Biochemist: The target is a carboxypeptidase regulatory-like domain-containing protein from Chryseobacterium, or possibly one domain of it: MISFQKVLLLSFFFFCGLSMAQVQGSINYNVHIKDAKGRLIKDAQVEVFTRNVSWIKGGNGDFMLVFDSVEAPIAVSIAYKAKGYKTQNYNYESVPNSILELNIILEKGEDDKAEQKKLEILRATNGKYDKE

The starting binder is an 84-residue miniprotein: DDEDLKKLKKEAPPILALVIRILRPIQQNKGKGFQEVKLIFILEIEGILVQVDVSLEPDGKAKVRMFLVSNPDKPIDIEFTMKN

Here is the predicted structure of the unmutated complex.
Amino acid sequence: MISFQKVLLLSFFFFCGLSMAQVQGSINYNVHIKDAKGRLIKDAQVEVFTRNVSWIKGGNGDFMLVFDSVEAPIAVSIAYKAKGYKTQNYNYESVPNSILELNIILEKGEDDKAEQKKLEILRATNGKYDKE
Amino acid sequence: DDEDLKKLKKEAPPILALVIRILRPIQQNKGKGFQEVKLIFILEIEGILVQVDVSLEPDGKAKVRMFLVSNPDKPIDIEFTMKN
Repeated sequence: MISFQKVLLLSFFFFCGLSMAQVQGSINYNVHIKDAKGRLIKDAQVEVFTRNVSWIKGGNGDFMLVFDSVEAPIAVSIAYKAKGYKTQNYNYESVPNSILELNIILEKGEDDKAEQKKLEILRATNGKYDKE
Repeated sequence: DDEDLKKLKKEAPPILALVIRILRPIQQNKGKGFQEVKLIFILEIEGILVQVDVSLEPDGKAKVRMFLVSNPDKPIDIEFTMKN
């Protein structure tokens, strides 16, 4: 039977009274930053624009971003960058007790001025509370 | 067992809707480069633990596997293409 239960799941996070509950836990983002041929970009870096990241580990194009003790869905913005490649910025939403495997392909080139300014604004607001 | 599997089958459509909600922001970022995503999460439904394994390819193809943690040999597999 297909019913409005499909529609109700979309609001699951807002009601918390449904028969389904998310188990508290960690969120892991396993990030692999690669070139167009699928090879890891060893000098690649990640930058996370969120105040609730617990820790970041890794190098050589492979990173683990961990959010510990999460009780509800979170939204995360992550930028991936490397020398000689255009920066990519992605938004994610994840739930507790999840593992995301993220394969990021960077394109060669340089960031334009608009992209550089966007990233500067993201940095300025990450971990700081600007009133402007 | 069979009763738990019936609960999973009944709740599969709502679980799929949750997956789509998680994937939609990722899909909306696709124009900024190639990205493949794999996601695994666990839900509790009336005392029953359900694991959900998801993959999303850059072209929007999604594959979803749902199964009881207590009986992983009888999964529900769903494949679809994300639009919008």

Where does it sit?

Structural biologist: Mainly on the target's strands spanning Gln88 to Glu93 and Ser98 to Ile105. The binder pairs its first strand with the latter and lays its first helix alongside. Every structure and outcome we discuss is computed, not measured.

Biochemist: Is isoleucine in place of the binder's Glu36 likely to strengthen binding?

Structural biologist: No, it is probably neutral, so the parent sequence stays. Both residues hydrogen-bond to the target's Asn103 backbone to backbone, which needs no particular side chain.

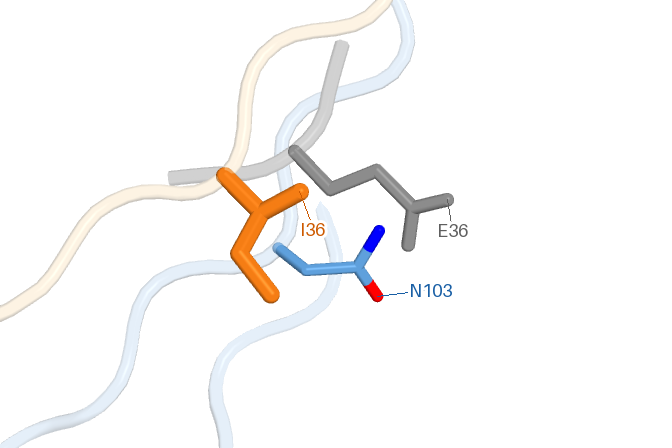
Isoleucine in place of Glu36 beside the target's Asn103, with the old side chain gray, the new one orange and target residues blue. Each close-up shows one of several predicted models, with close polar atoms joined by dashes; the discussion ignores those that don't recur across predictions.

Biochemist: How does methionine in place of Ile22, with histidine in place of Lys38, fare?

Structural biologist: About equally in the predictions, and neither is kept. Methionine takes over the hydrophobic contact with the target's Val95, while histidine retains the backbone bond to its Glu101 but loses lysine's packing there.

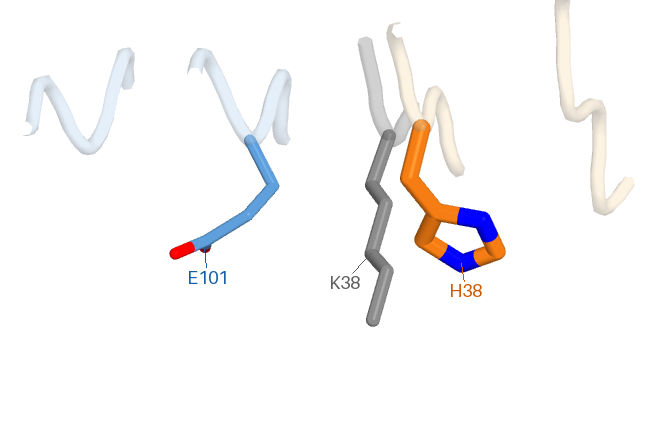
Histidine in place of Lys38, beside the target's Glu101.

Biochemist: Will threonine in place of Pro25 let the binder engage more strongly?

Structural biologist: Yes, more strongly, as modelled, and this becomes the parent sequence. Proline only grazes the target's Asn91 and Glu93, whereas threonine rests against both and against Tyr92. It also restores a backbone NH, which may steady the helix.

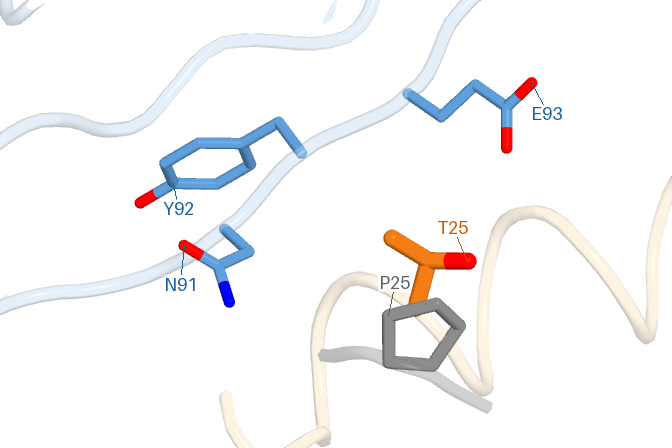
Threonine in place of Pro25, with the target's Asn91, Tyr92 and Glu93.

Biochemist: Do aspartate in place of Arg21, threonine in place of Ile26 and methionine in place of Lys38 destabilize the association?

Structural biologist: Yes, it is predicted to be far less stable, with no reliable placement of the binder. Aspartate replaces a salt bridge to the target's Glu93 with a like charge, and threonine offers its Tyr92 less hydrophobic surface. Either could contribute, as could the methionine.

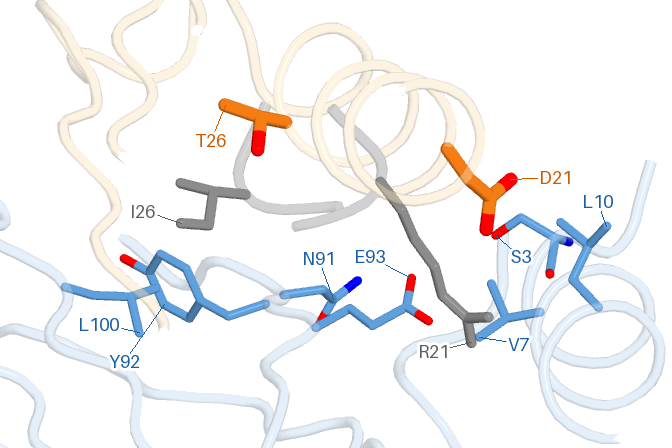
Aspartate in place of Arg21 and threonine in place of Ile26, with target residues including Tyr92 and Glu93.

Biochemist: Is leucine in place of Ile26 likely to improve binding?

Structural biologist: No, it probably weakens it greatly, and no convincing complex emerges. Isoleucine lies against the target's Tyr92. Leucine is similarly hydrophobic but branches farther out, so shape seems to matter here.

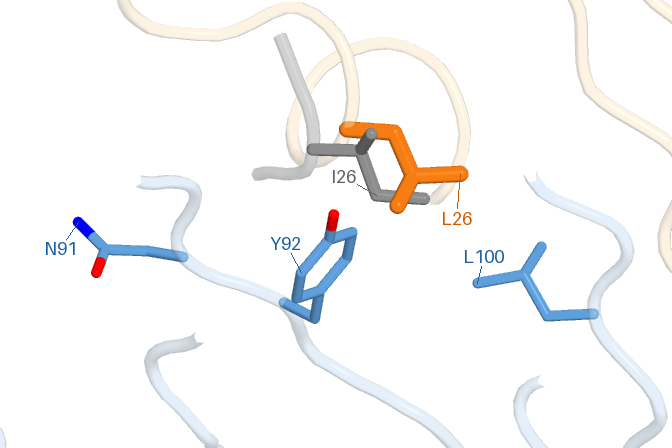
Leucine in place of Ile26, with the target's Asn91, Tyr92 and Leu100.

Biochemist: How about histidine in place of Asn29, glycine in place of Gln35 and glutamine in place of Glu44?

Structural biologist: That variant is predicted to fare far worse, without a dependable pose. Glycine removes the side chain touching the target's Tyr90 and may loosen the binder's strand, though its effect isn't isolated.

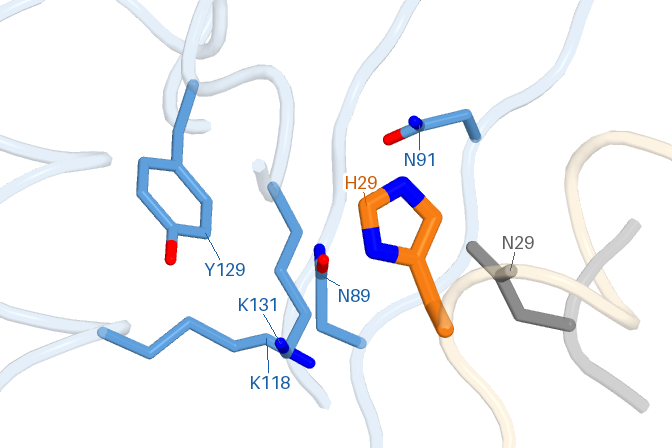
Histidine in place of Asn29, with target residues including Asn89, Asn91 and Lys118.

Biochemist: Will glutamine in place of Arg21, tyrosine in place of Leu39 and valine in place of Leu43 tighten the engagement?

Structural biologist: No, the computed engagement is weaker, and the binder shifts. The salt bridge to the target's Glu93 becomes a hydrogen bond, and valine loses leucine's contact with its Met20. Tyrosine still meets the target's Leu100 and adds a bond to its Val95 backbone, apparently without compensating.

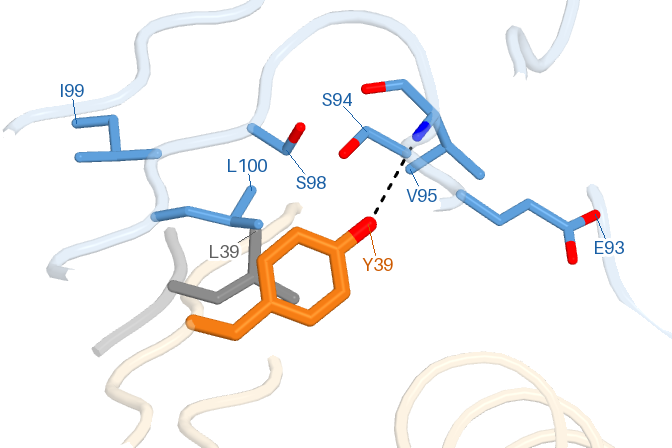
Tyrosine in place of Leu39, with target residues including Val95, Ser98 and Leu100.

Biochemist: Do phenylalanine in place of Ile15, glutamate in place of Arg21 and aspartate in place of Thr25 make the complex less stable?

Structural biologist: Yes, far less stable by prediction, with no trustworthy arrangement. Both acids occupy positions that contact the target's Glu93 in the parent sequence, so repulsion is plausible. Phenylalanine also replaces an isoleucine touching its Met20.

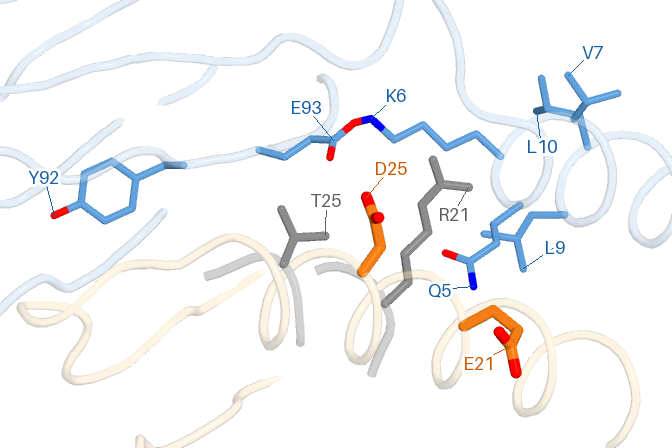
Aspartate in place of Thr25 and glutamate in place of Arg21, with target residues including Tyr92 and Glu93.

Biochemist: Are alanine in place of Pro14, methionine in place of Phe41 and valine in place of Glu46 likely to strengthen binding?

Structural biologist: Yes, likely by a large margin, and all three enter the parent sequence. The contacts don't explain it. Methionine meets the target's Val95 and Ser98 as phenylalanine does, and neither alanine nor valine touches the target consistently. Removing a helical proline might help the fold.

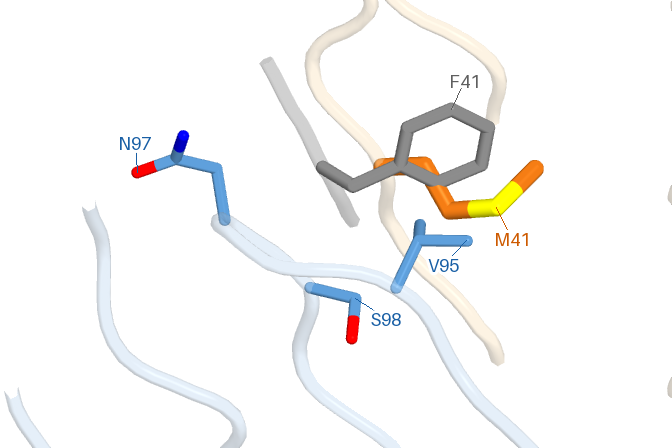
Methionine in place of Phe41, with the target's Val95, Asn97 and Ser98.

Biochemist: How does leucine in place of Arg21, with phenylalanine in place of Lys38, compare?

Structural biologist: Far worse in the models, which leave the binder's position uncertain. Leucine cannot form the salt bridge with the target's Glu93, though the ring at binder position 38, normally opposite its Glu101, may share responsibility.

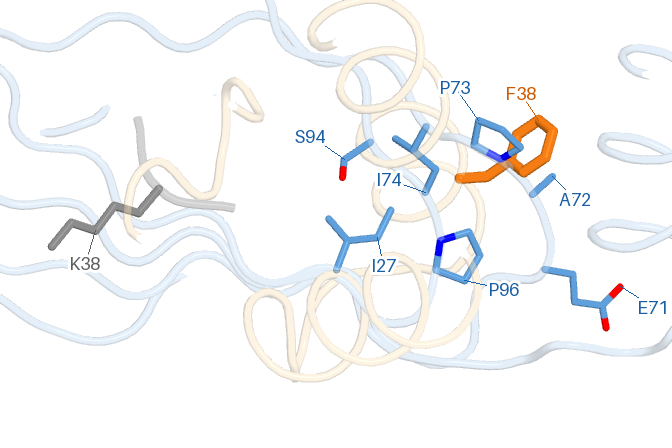
Phenylalanine in place of Lys38, overlaid on the parent sequence's pose, with target residues including Pro73, Ile74 and Pro96.

Biochemist: Will leucine in place of Thr25, alanine in place of Asn29 and isoleucine in place of Val46 give stronger engagement?

Structural biologist: No, it is expected to be much weaker, and the binder moves. Leucine touches the target's Glu93 instead of its Asn91 and Tyr92, perhaps being too bulky for threonine's spot. Alanine loses a faint contact with the target's Asn89 and Tyr90, and binder position 46 still has no steady partner.

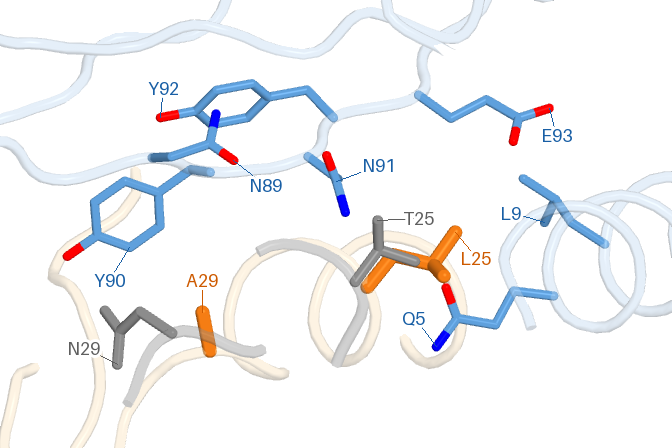
Leucine in place of Thr25 and alanine in place of Asn29, with target residues including Asn89 through Glu93.

Biochemist: Do glutamate in place of Lys38 and serine in place of Met41 destabilize the association?

Structural biologist: Yes, greatly, according to the prediction, and the pose changes. Serine hydrogen-bonds to the target's Ser98 but gives up the hydrophobic contact with its Val95. Glutamate keeps the backbone pairing, yet puts an acid opposite the target's Glu101.

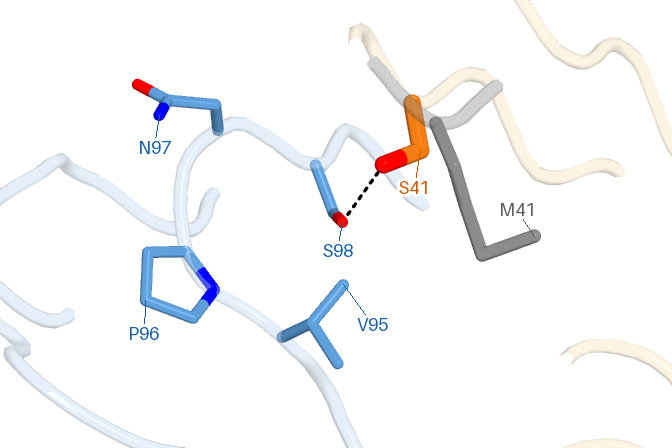
Serine in place of Met41, with the target's Val95 through Ser98.

Biochemist: Are serine in place of Asn29 and isoleucine in place of Gln35 likely to improve binding?

Structural biologist: Yes, likely, and both join the parent sequence. Where asparagine only brushes the target, serine nestles against its Tyr90 and bonds to its Asn91 backbone. Isoleucine trades glutamine's hydrogen bonds for packing among the target's Tyr90, Tyr92 and Ile104, a patch suited to a hydrophobic side chain. The binder's Phe34 also gains backbone pairing with the target's Ile105.

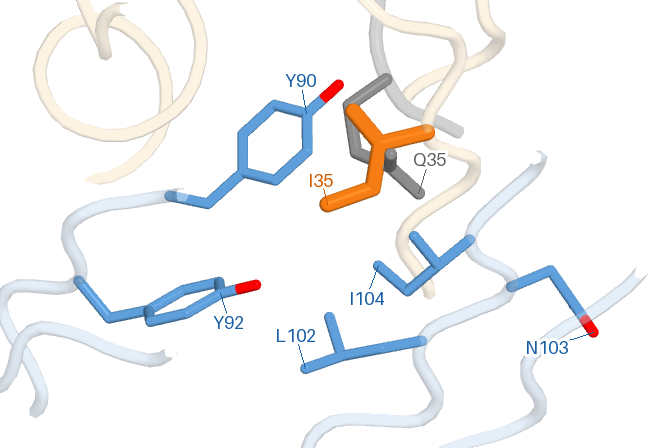
Isoleucine in place of Gln35, with target residues including Tyr90, Tyr92 and Ile104.

Biochemist: How does leucine in place of Ile35 fare?

Structural biologist: Worse, as computed. It leaves that patch for the target's Ile105, and the binder's Phe34 loses its hold there. Isoleucine's shape, which also suits strands, appears to count beyond hydrophobicity.

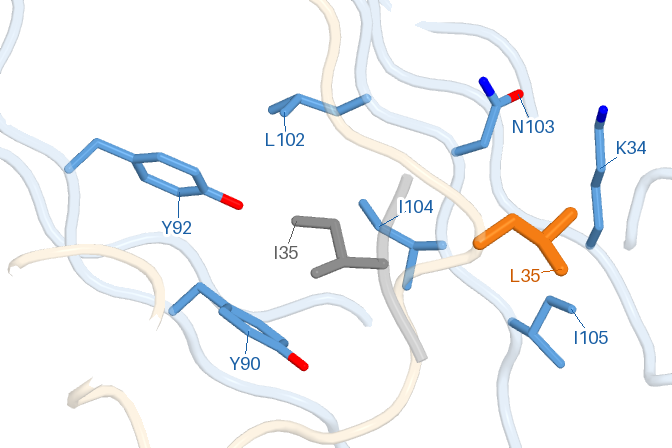
Leucine in place of Ile35, with target residues including Tyr90, Tyr92, Ile104 and Ile105.

Biochemist: Will leucine in place of Ile40, histidine in place of Met41 and methionine in place of Leu43 strengthen the engagement?

Structural biologist: No, the modelled engagement is weaker. Leucine keeps the backbone bond to the target's Ile99, and methionine hardly reaches the target. Histidine retains contact with the target's Val95 and adds hydrogen bonds to its Pro96, Asn97 and Ser98, but these may merely replace bonds to water. The binder's Ile45 also loses the target's Met20.

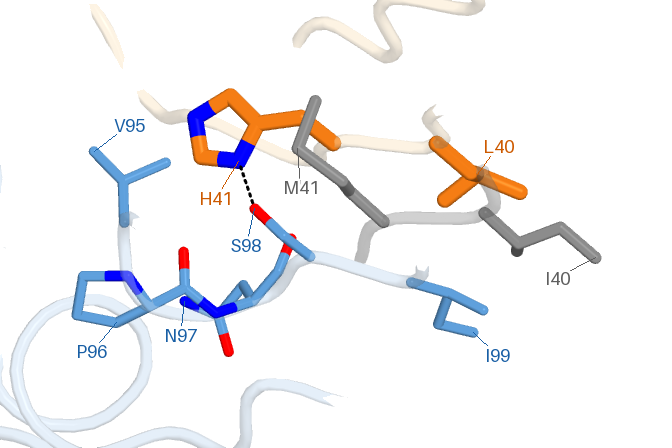
Histidine in place of Met41 and leucine in place of Ile40, with the target's Val95 through Ile99.

Biochemist: Do alanine in place of Leu18 and threonine in place of Ile35 make the association less stable?

Structural biologist: Yes, the prediction is far less stable. Threonine branches like isoleucine but is smaller and polar, and it abandons the tyrosine patch for the target's Asn103 and Ile105. Alanine exchanges a marginal contact with the target's Val95 for one with its Cys16, and may contribute too.

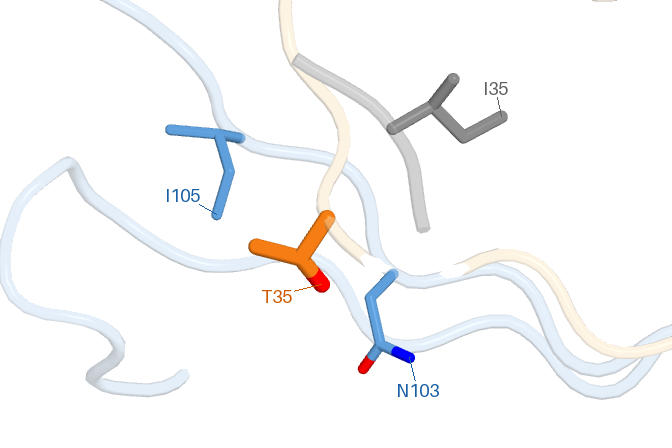
Threonine in place of Ile35, with the parent binder overlaid on the new pose, beside the target's Asn103 and Ile105.

Biochemist: Which design is best overall?

Structural biologist: The one carrying Ala14, Thr25, Ser29, Ile35, Met41 and Val46, predicted to bind far better than the start through a confidently modelled interface: DDEDLKKLKKEAPAILALVIRILRTIQQSKGKGFIEVKLIMILEIVGILVQVDVSLEPDGKAKVRMFLVSNPDKPIDIEFTMKN

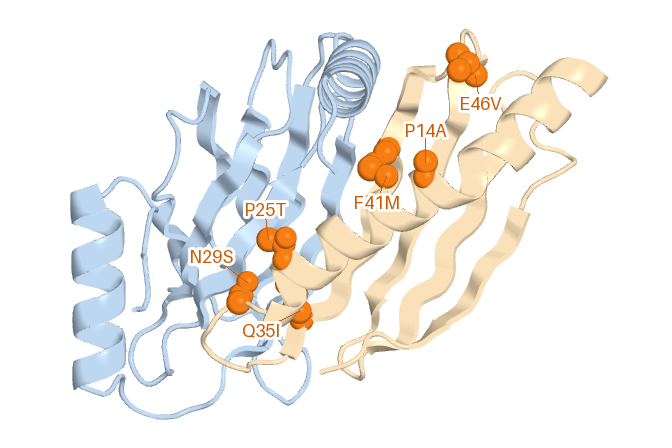
The final complex, with the target pale blue, the binder pale orange and side chains that differ from the start as orange spheres.

Biochemist: What does this target want from a binder?

Structural biologist: The predictions favor a strand paired along the target's Asn97 to Ile105, with hydrophobic binder residues Val37, Leu39 and Met41 meeting its Leu102, Leu100 and Val95. Around the target's Tyr90 and Tyr92, they favor isoleucine at binder positions 26 and 35 and small hydroxyl-bearing residues at 25 and 29. The binder's Arg21 supplies a positive charge for the target's Glu93.

They disfavor leucine at binder position 26 or 35. Less certainly, since those substitutions come in groups, they argue against acids facing the target's Glu93 or Glu101, bulk at binder position 25, and polar residues at 35 or 41.